# Fitting a minibinder to a 4Fe-4S binding protein

The chemical problem at this site was how to cover a surface of mixed character. The target, a 4Fe-4S binding protein from a Bacillota bacterium, offered cysteine-bearing loops and hydrophobic side chains beside acidic ones. Burying nonpolar groups is generally favorable, but burying a charge without a partner is costly, and a binder had to manage both at close range.

Target sequence: MTEDIQEMTRETEAGDWRLRKDLCKGCGLCIEVCESGALEFSSELGPYGSYVVQPSEADCTGCGQCADICPDGAITLS

Starting 90-residue minibinder: SFEERLRREFRELFFQNYSDEHLERMTRFLSRRSGEEILELFARVAARNGASRRDMVRSMARLLREIRRRPMSEEEARREAEAILDRVLQ

Nothing was measured in a lab; the structures and the verdict on each change came from computer prediction.

In the starting model, the binder's second helix lay against target Leu29, Asp68, Ile69 and Pro71, and its third against target Cys27, Leu29, Glu32 and Phe41. Each step made three binder changes at once and was compared with the working design, the best so far.

## Step 1

R25M, F29L and L30K weakened predicted binding. Binder Arg25 had grazed target Cys70, while binder Phe29 had rested on target Asp68 and Ile69, and binder Leu30 on that same isoleucine. The variant could not be placed reliably. A charged lysine beside a hydrophobic side chain was one plausible cost.

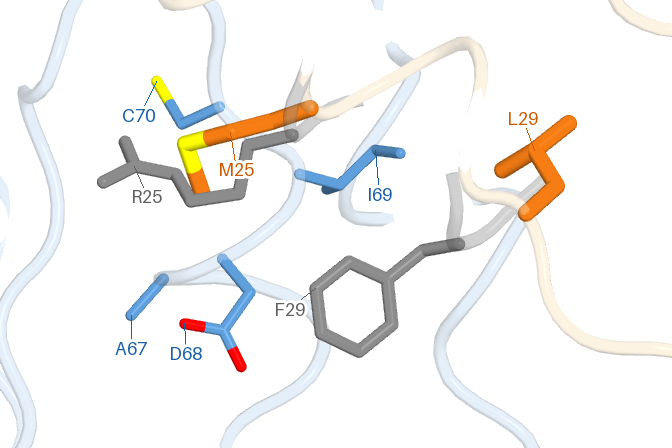
R25M and F29L, overlaid on the earlier pose near target Asp68, Ile69 and Cys70, with old side chains gray, new ones orange and target residues blue. Here and below, any dashes link polar atoms that lie close in one sampled model; some don't hold up in repeat predictions, and the text doesn't count them.

## Step 2

F15Y, F29L and V45A brought a predicted gain and became the working design. The binder shifted on the target. Its Tyr15 only brushed target Pro71, whereas Phe15 had covered target Cys27 and Leu29. Binder Leu29 met target Gln65 instead of Asp68 and Ile69, and binder Ala45 kept the valine's contacts with target Cys27 and Leu29.

Elsewhere, binder Phe14 gained target Leu29 and Pro71, and binder His22 left that proline and hydrogen-bonded to the backbone of target Asp68. Smaller side chains may have allowed a better seating, although no single change could be credited.

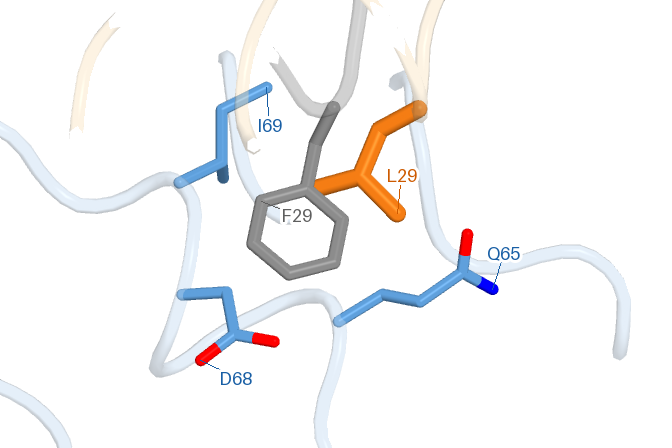
F29L beside target Gln65, Asp68 and Ile69.

## Step 3

With F42M, A45T and V88I, the modelled interaction got weaker. Of the three binder residues replaced, only Ala45 had steadily touched the target, at Cys27 and Leu29. No dependable pose emerged, but threonine's extra bulk and hydroxyl may have suited that nonpolar spot poorly.

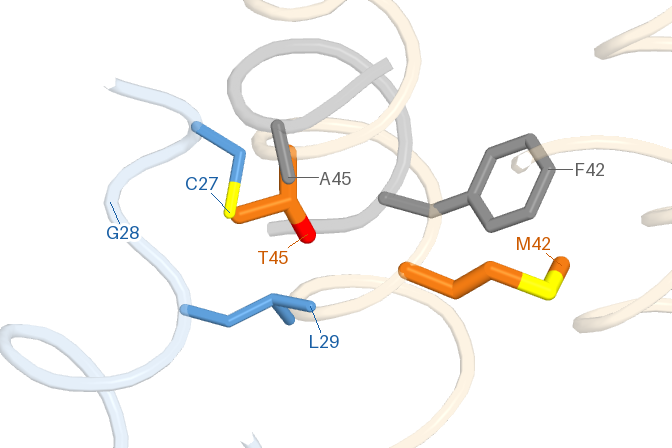
A45T and F42M near target Cys27, Gly28 and Leu29.

## Step 4

F2L, L29F and A45T were strongly disfavored by the calculation. Binder Phe2 had made no lasting contact, so suspicion fell on the larger side chains introduced at binder positions 29 and 45, which had faced target Gln65 and target Cys27 and Leu29, respectively. Their new contacts were unresolved.

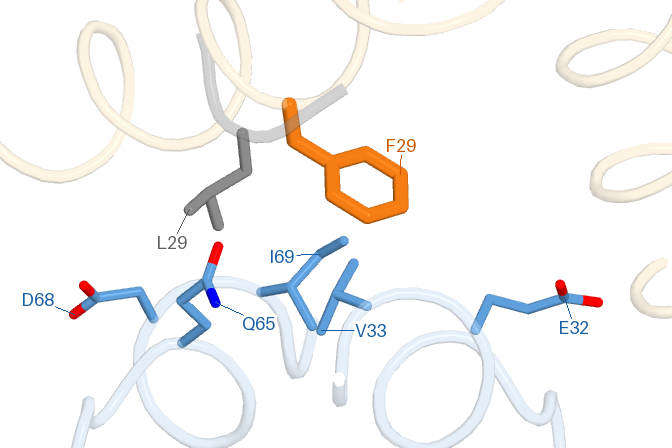
L29F, overlaid on the earlier pose near target Val33, Gln65, Asp68 and Ile69.

## Step 5

L29F, E40R and A45T produced a predicted loss. Binder Glu40 had no steady partner on the target, and the other two changes again enlarged residues within the interface. With the binder's placement uncertain, the contacts could not explain why this loss was smaller than the previous one.

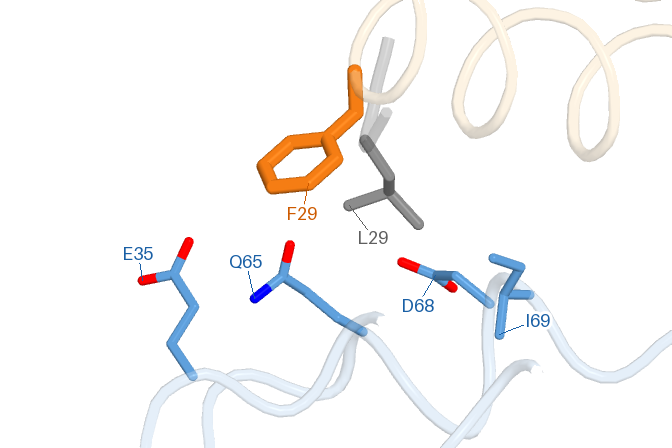
L29F, overlaid on the earlier pose near target Gln65, Asp68 and Ile69.

## Step 6

Predicted binding was weaker after E3M, E40R and A45T, and the model settled on no clear arrangement. Neither binder glutamate had held a target contact. A45T, facing target Cys27 and Leu29, was the change common to steps 3 through 6, which implicated threonine without isolating it.

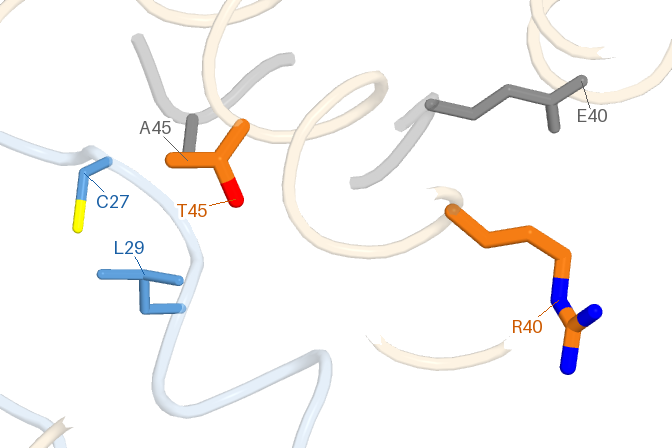
A45T and E40R, shown with target Cys27 and Leu29.

## Step 7

F14W, M26L and R33I made the modelled interaction much weaker. Binder Phe14 had covered target Cys27, Leu29 and Pro71, binder Met26 had touched target Ile69, and binder Arg33 had hydrogen-bonded to the backbone of target Glu32. Isoleucine's side chain cannot donate such a bond, and the other changes reshaped hydrophobic contacts. No trustworthy pose remained to separate these effects.

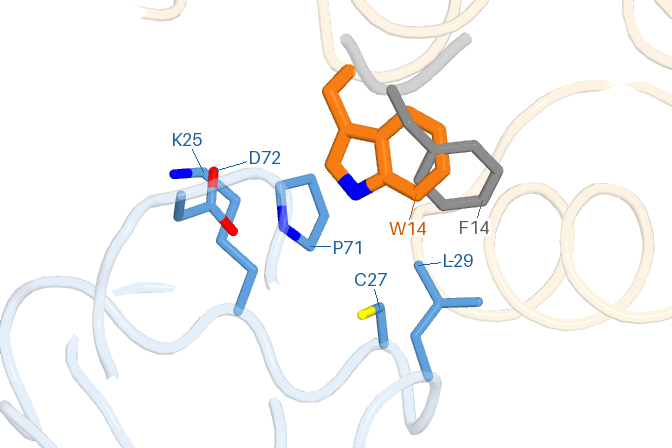
F14W near target Cys27, Leu29 and Pro71.

## Step 8

A large predicted loss followed F14Y, Y15F and R48E. The first two changes moved a hydroxyl from binder position 15, barely in contact, to position 14, which had faced nonpolar target residues. Binder Arg48 had lain on target Cys27 and Phe41, its backbone hydrogen-bonded to target Ser50. Glutamate, shorter and negative, may have suited this acidic protein poorly, though its position was undetermined.

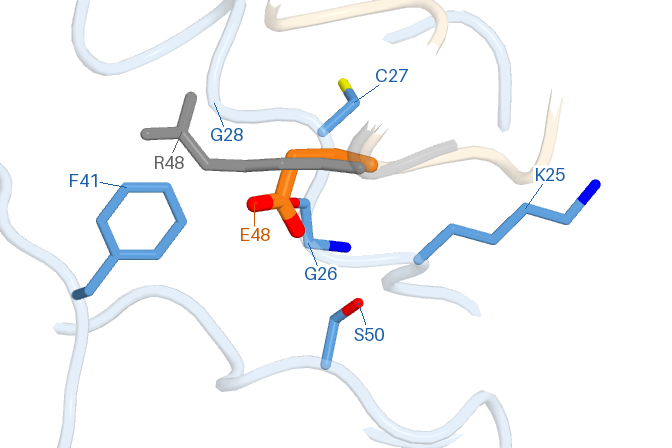
R48E, overlaid on the earlier pose near target Cys27, Phe41 and Ser50.

## Step 9

The calculation disfavored Y18R, L29H and R48W. Binder Arg18 hydrogen-bonded to the backbone of target Cys70, replacing the tyrosine's contacts with target Pro71 and Gly73. Binder His29 kept target Gln65 and added a hydrogen bond to target Asp68. Binder Trp48 lay along target Lys25, Gly26 and Cys27, giving up target Phe41 and Ser50.

Binder Phe10 and Phe14 also lost target Leu29. The new contacts apparently did not repay those surrendered.

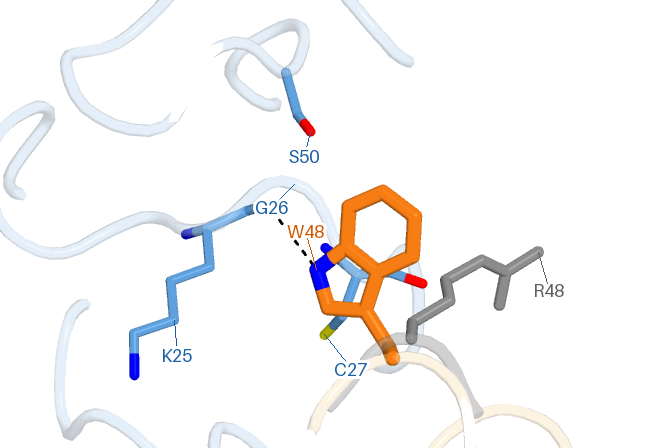
R48W near target Lys25, Gly26, Cys27 and Ser50, with the old binder overlaid on the new pose.

## Step 10

F14M, L41N and R44N sharply weakened predicted binding and left the pose in doubt. Besides removing the ring at binder position 14, they replaced binder Leu41, which had touched target Leu29 and Glu32, and binder Arg44, which had formed a salt bridge with that glutamate. Short, neutral asparagine could supply neither leucine's hydrophobic surface nor arginine's charge.

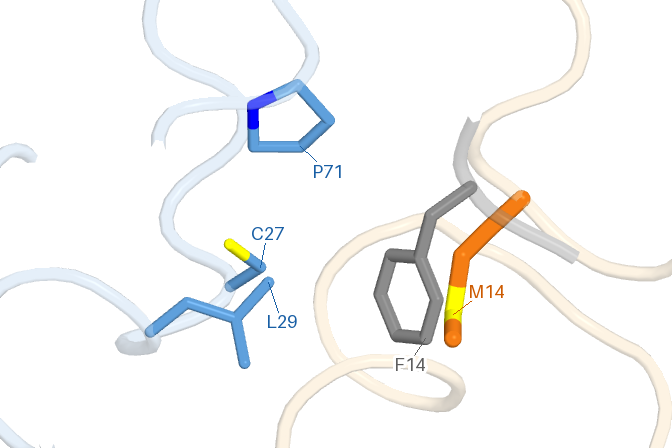
F14M, overlaid on the earlier pose near target Cys27, Leu29 and Pro71.

## Step 11

Y15E, L29I and R44E gave a weaker modelled interaction. Binder Ile29 reached target Val33, Asp68 and Ile69 as well as Gln65, but binder Glu15 lost the tyrosine's light touch on target Pro71, and binder Phe14 left target Leu29. Binder Glu44 now put a negative charge near target Glu32. Trading a salt bridge for repulsion probably outweighed the wider packing.

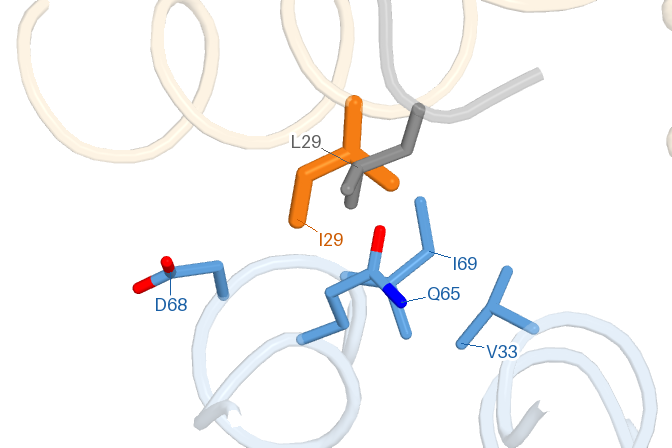
L29I among target Val33, Gln65, Asp68 and Ile69.

## Step 12

Predicted binding fell steeply with Y15P, H22R and L29F, and no credible complex resulted. Binder Tyr15 had only skimmed target Pro71, but proline could have constrained its loop. Arginine, longer than binder His22, may have missed the backbone of target Asp68, while phenylalanine again added bulk where binder Leu29 had met target Gln65.

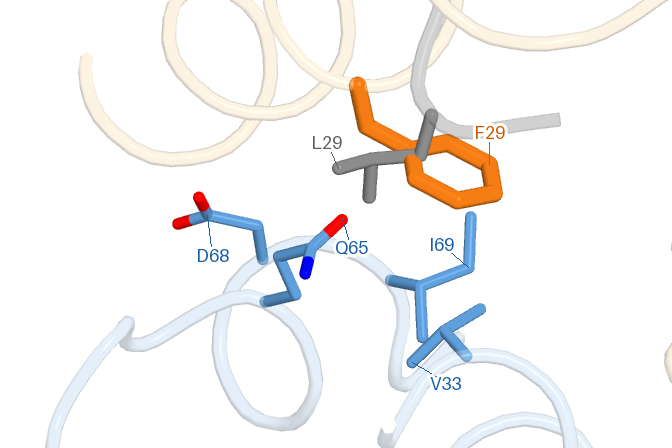
L29F near target Val33, Gln65, Asp68 and Ile69.

## Step 13

F14W, A45L and R48K led to a predicted loss, with no reliable placement. All three original binder residues had touched target Cys27. Tryptophan and leucine may have crowded that loop, and lysine kept the charge of binder Arg48 but lacked its flat guanidinium group, which can pack against rings such as target Phe41.

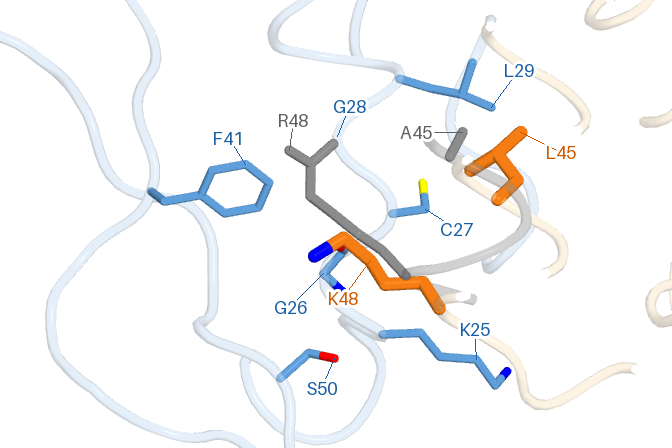
R48K and A45L near target Cys27, Leu29 and Phe41.

## Step 14

The modelled interaction weakened with M26W, L29T and R48V. Tryptophan added bulk where binder Met26 had met target Ile69, while threonine and valine shortened the binder side chains that had reached target Gln65 and Phe41. Both crowding and gaps were possible, but the pose was too uncertain to tell.

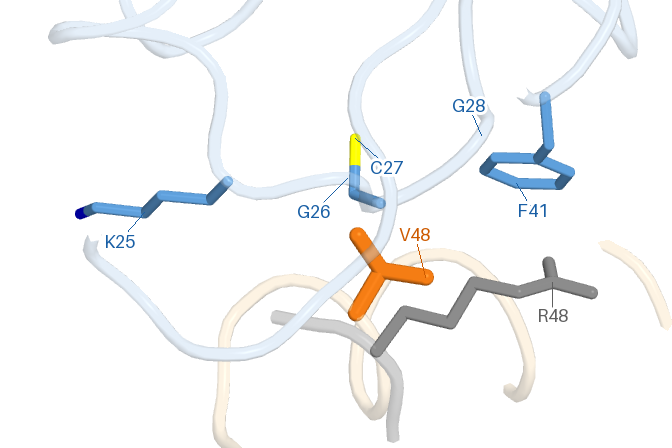
R48V, overlaid on the earlier pose near target Gly26, Cys27 and Phe41.

## Step 15

F10L, Y15F and L41R were heavily disfavored by the calculation. Binder Phe10 and Leu41 had both rested on target Leu29, while binder Tyr15 had been peripheral. Arginine might have paired with nearby target Glu32, but no convincing pose appeared. A charge next to the target's leucine may have been costly.

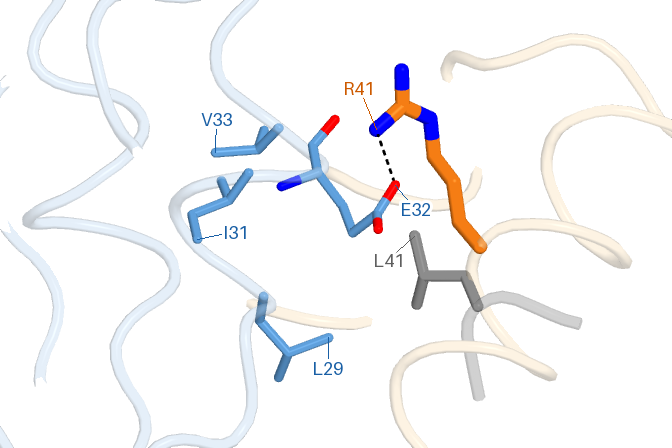
L41R near target Leu29, Glu32 and Val33.

## Step 16

Y18A, L30V and L41V made predicted binding much stronger, and this variant became the working design. Binder Ala18 gave up the tyrosine's packing on target Pro71 and its hydrogen bond to the Gly73 backbone. Binder Val30 only grazed target Ile69, losing a light touch on Val33, and binder Val41 kept target Glu32 but released target Leu29.

Binder Phe10 and Phe14 lost packing too. In return, binder His22 packed against target Asp68, and binder Arg33 both packed against target Val33 and hydrogen-bonded to its backbone. Trimming three side chains may have let the binder settle better, but similar contacts had appeared in step 9, so they alone did not explain the gain.

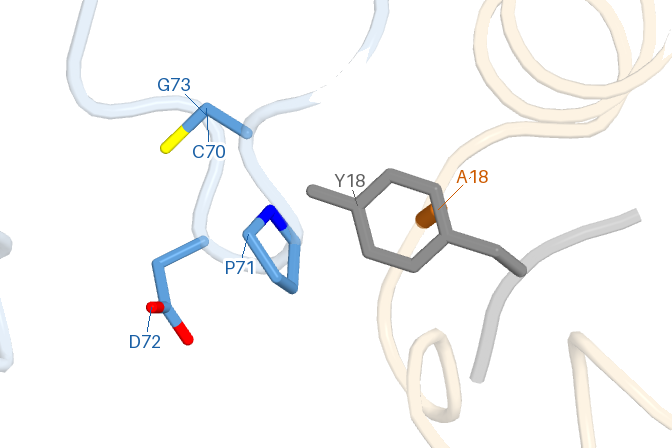
Y18A beside target Cys70, Pro71, Asp72 and Gly73.

## Step 17

V41R, A45M and R48F caused a large predicted loss, and the binder could no longer be positioned with confidence. Its Val41 had touched target Glu32, its Ala45 target Cys27 and Leu29, and its Arg48 target Cys27 and Phe41. Two much longer side chains and a rigid ring may have held the third helix away from this surface.

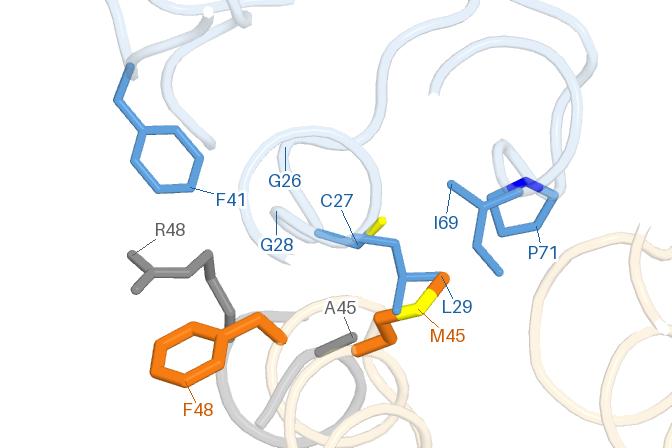
R48F and A45M, overlaid on the earlier pose near target Cys27, Leu29 and Phe41.

## Step 18

After L29H, V41M and R44K, predicted binding was far weaker. Locally, little looked amiss: binder His29 hydrogen-bonded to target Gln65 and Asp68, binder Met41 added target Leu29, and binder Lys44 preserved the salt bridge to target Glu32. However, binder His22 lost its packing on target Asp68 and its bond to the Ala67 backbone, and binder Phe42 lost target Leu29. The local gains may have displaced more valuable contacts.

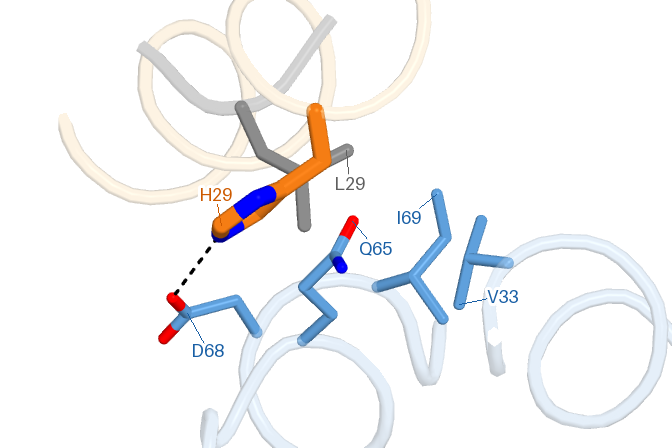
L29H beside target Val33, Gln65, Asp68 and Ile69.

## Step 19

The modelled interaction became much weaker with V41A, F42W and R44H, leaving no well-defined pose. Binder Val41 and Arg44 had both engaged target Glu32; alanine offered less surface, and mostly neutral histidine was a poor substitute in a salt bridge. Tryptophan may also have overfilled the space where binder Phe42 had met target Leu29 and Ile69.

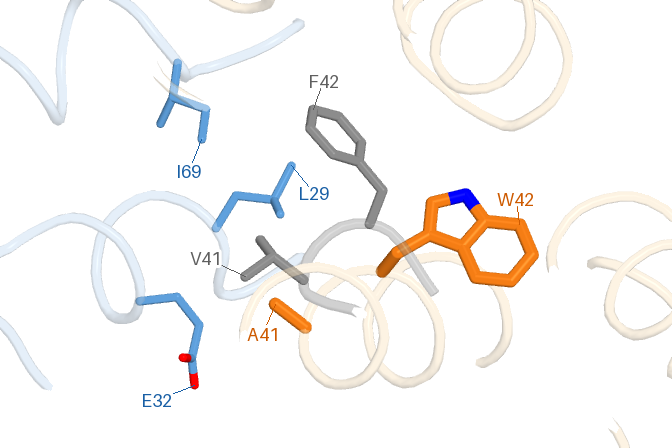
V41A and F42W near target Leu29, Glu32 and Ile69.

## What the predictions favored

The best design came from step 16. It carried F15Y, F29L and V45A together with Y18A, L30V and L41V, and its predicted binding was far stronger than the starting design's, with a confidently modelled interface.

Final sequence: SFEERLRREFRELFYQNASDEHLERMTRLVSRRSGEEILEVFARAAARNGASRRDMVRSMARLLREIRRRPMSEEEARREAEAILDRVLQ

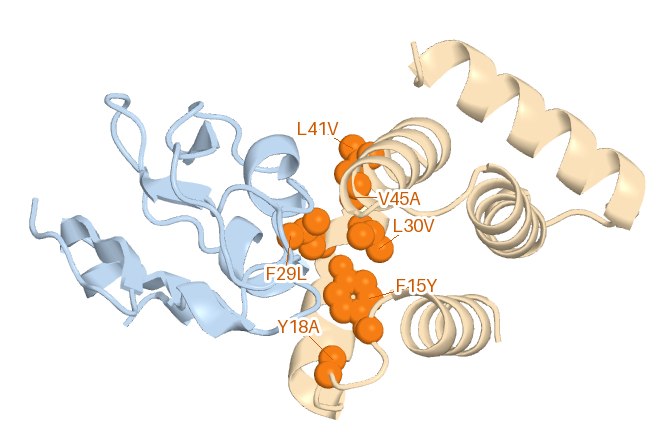
The final complex, with the target pale blue, the binder pale orange and side chains that differ from the start as orange spheres.

Because changes always came in groups, preferences at single positions remained inferences. The predictions favored nonpolar cover for the target's Cys27, Leu29 and Ile69, supplied by binder Met26, Phe42 and a small Ala45. At the edges, binder Tyr15 packed on target Pro71 and hydrogen-bonded to the Ile69 backbone, binder Leu29 met target Gln65, and binder Arg48 lay against target Cys27 and Phe41.

They also favored positive partners for the target's acids: binder Arg44 for Glu32, Arg25 for Asp68 and Arg33 for Glu35. Target backbone needed hydrogen-bonding side chains, with binder His22 serving Ala67, Asp68 and Cys70, and binder Asn49 serving Lys25.

The calculation favored compact residues at binder positions 18, 30, 41 and 45. The features to avoid, on these predictions, were added bulk at binder position 45, an aromatic ring at 29, a long or polar side chain at 41, and the replacement of Arg44 or Arg48, especially by an acid.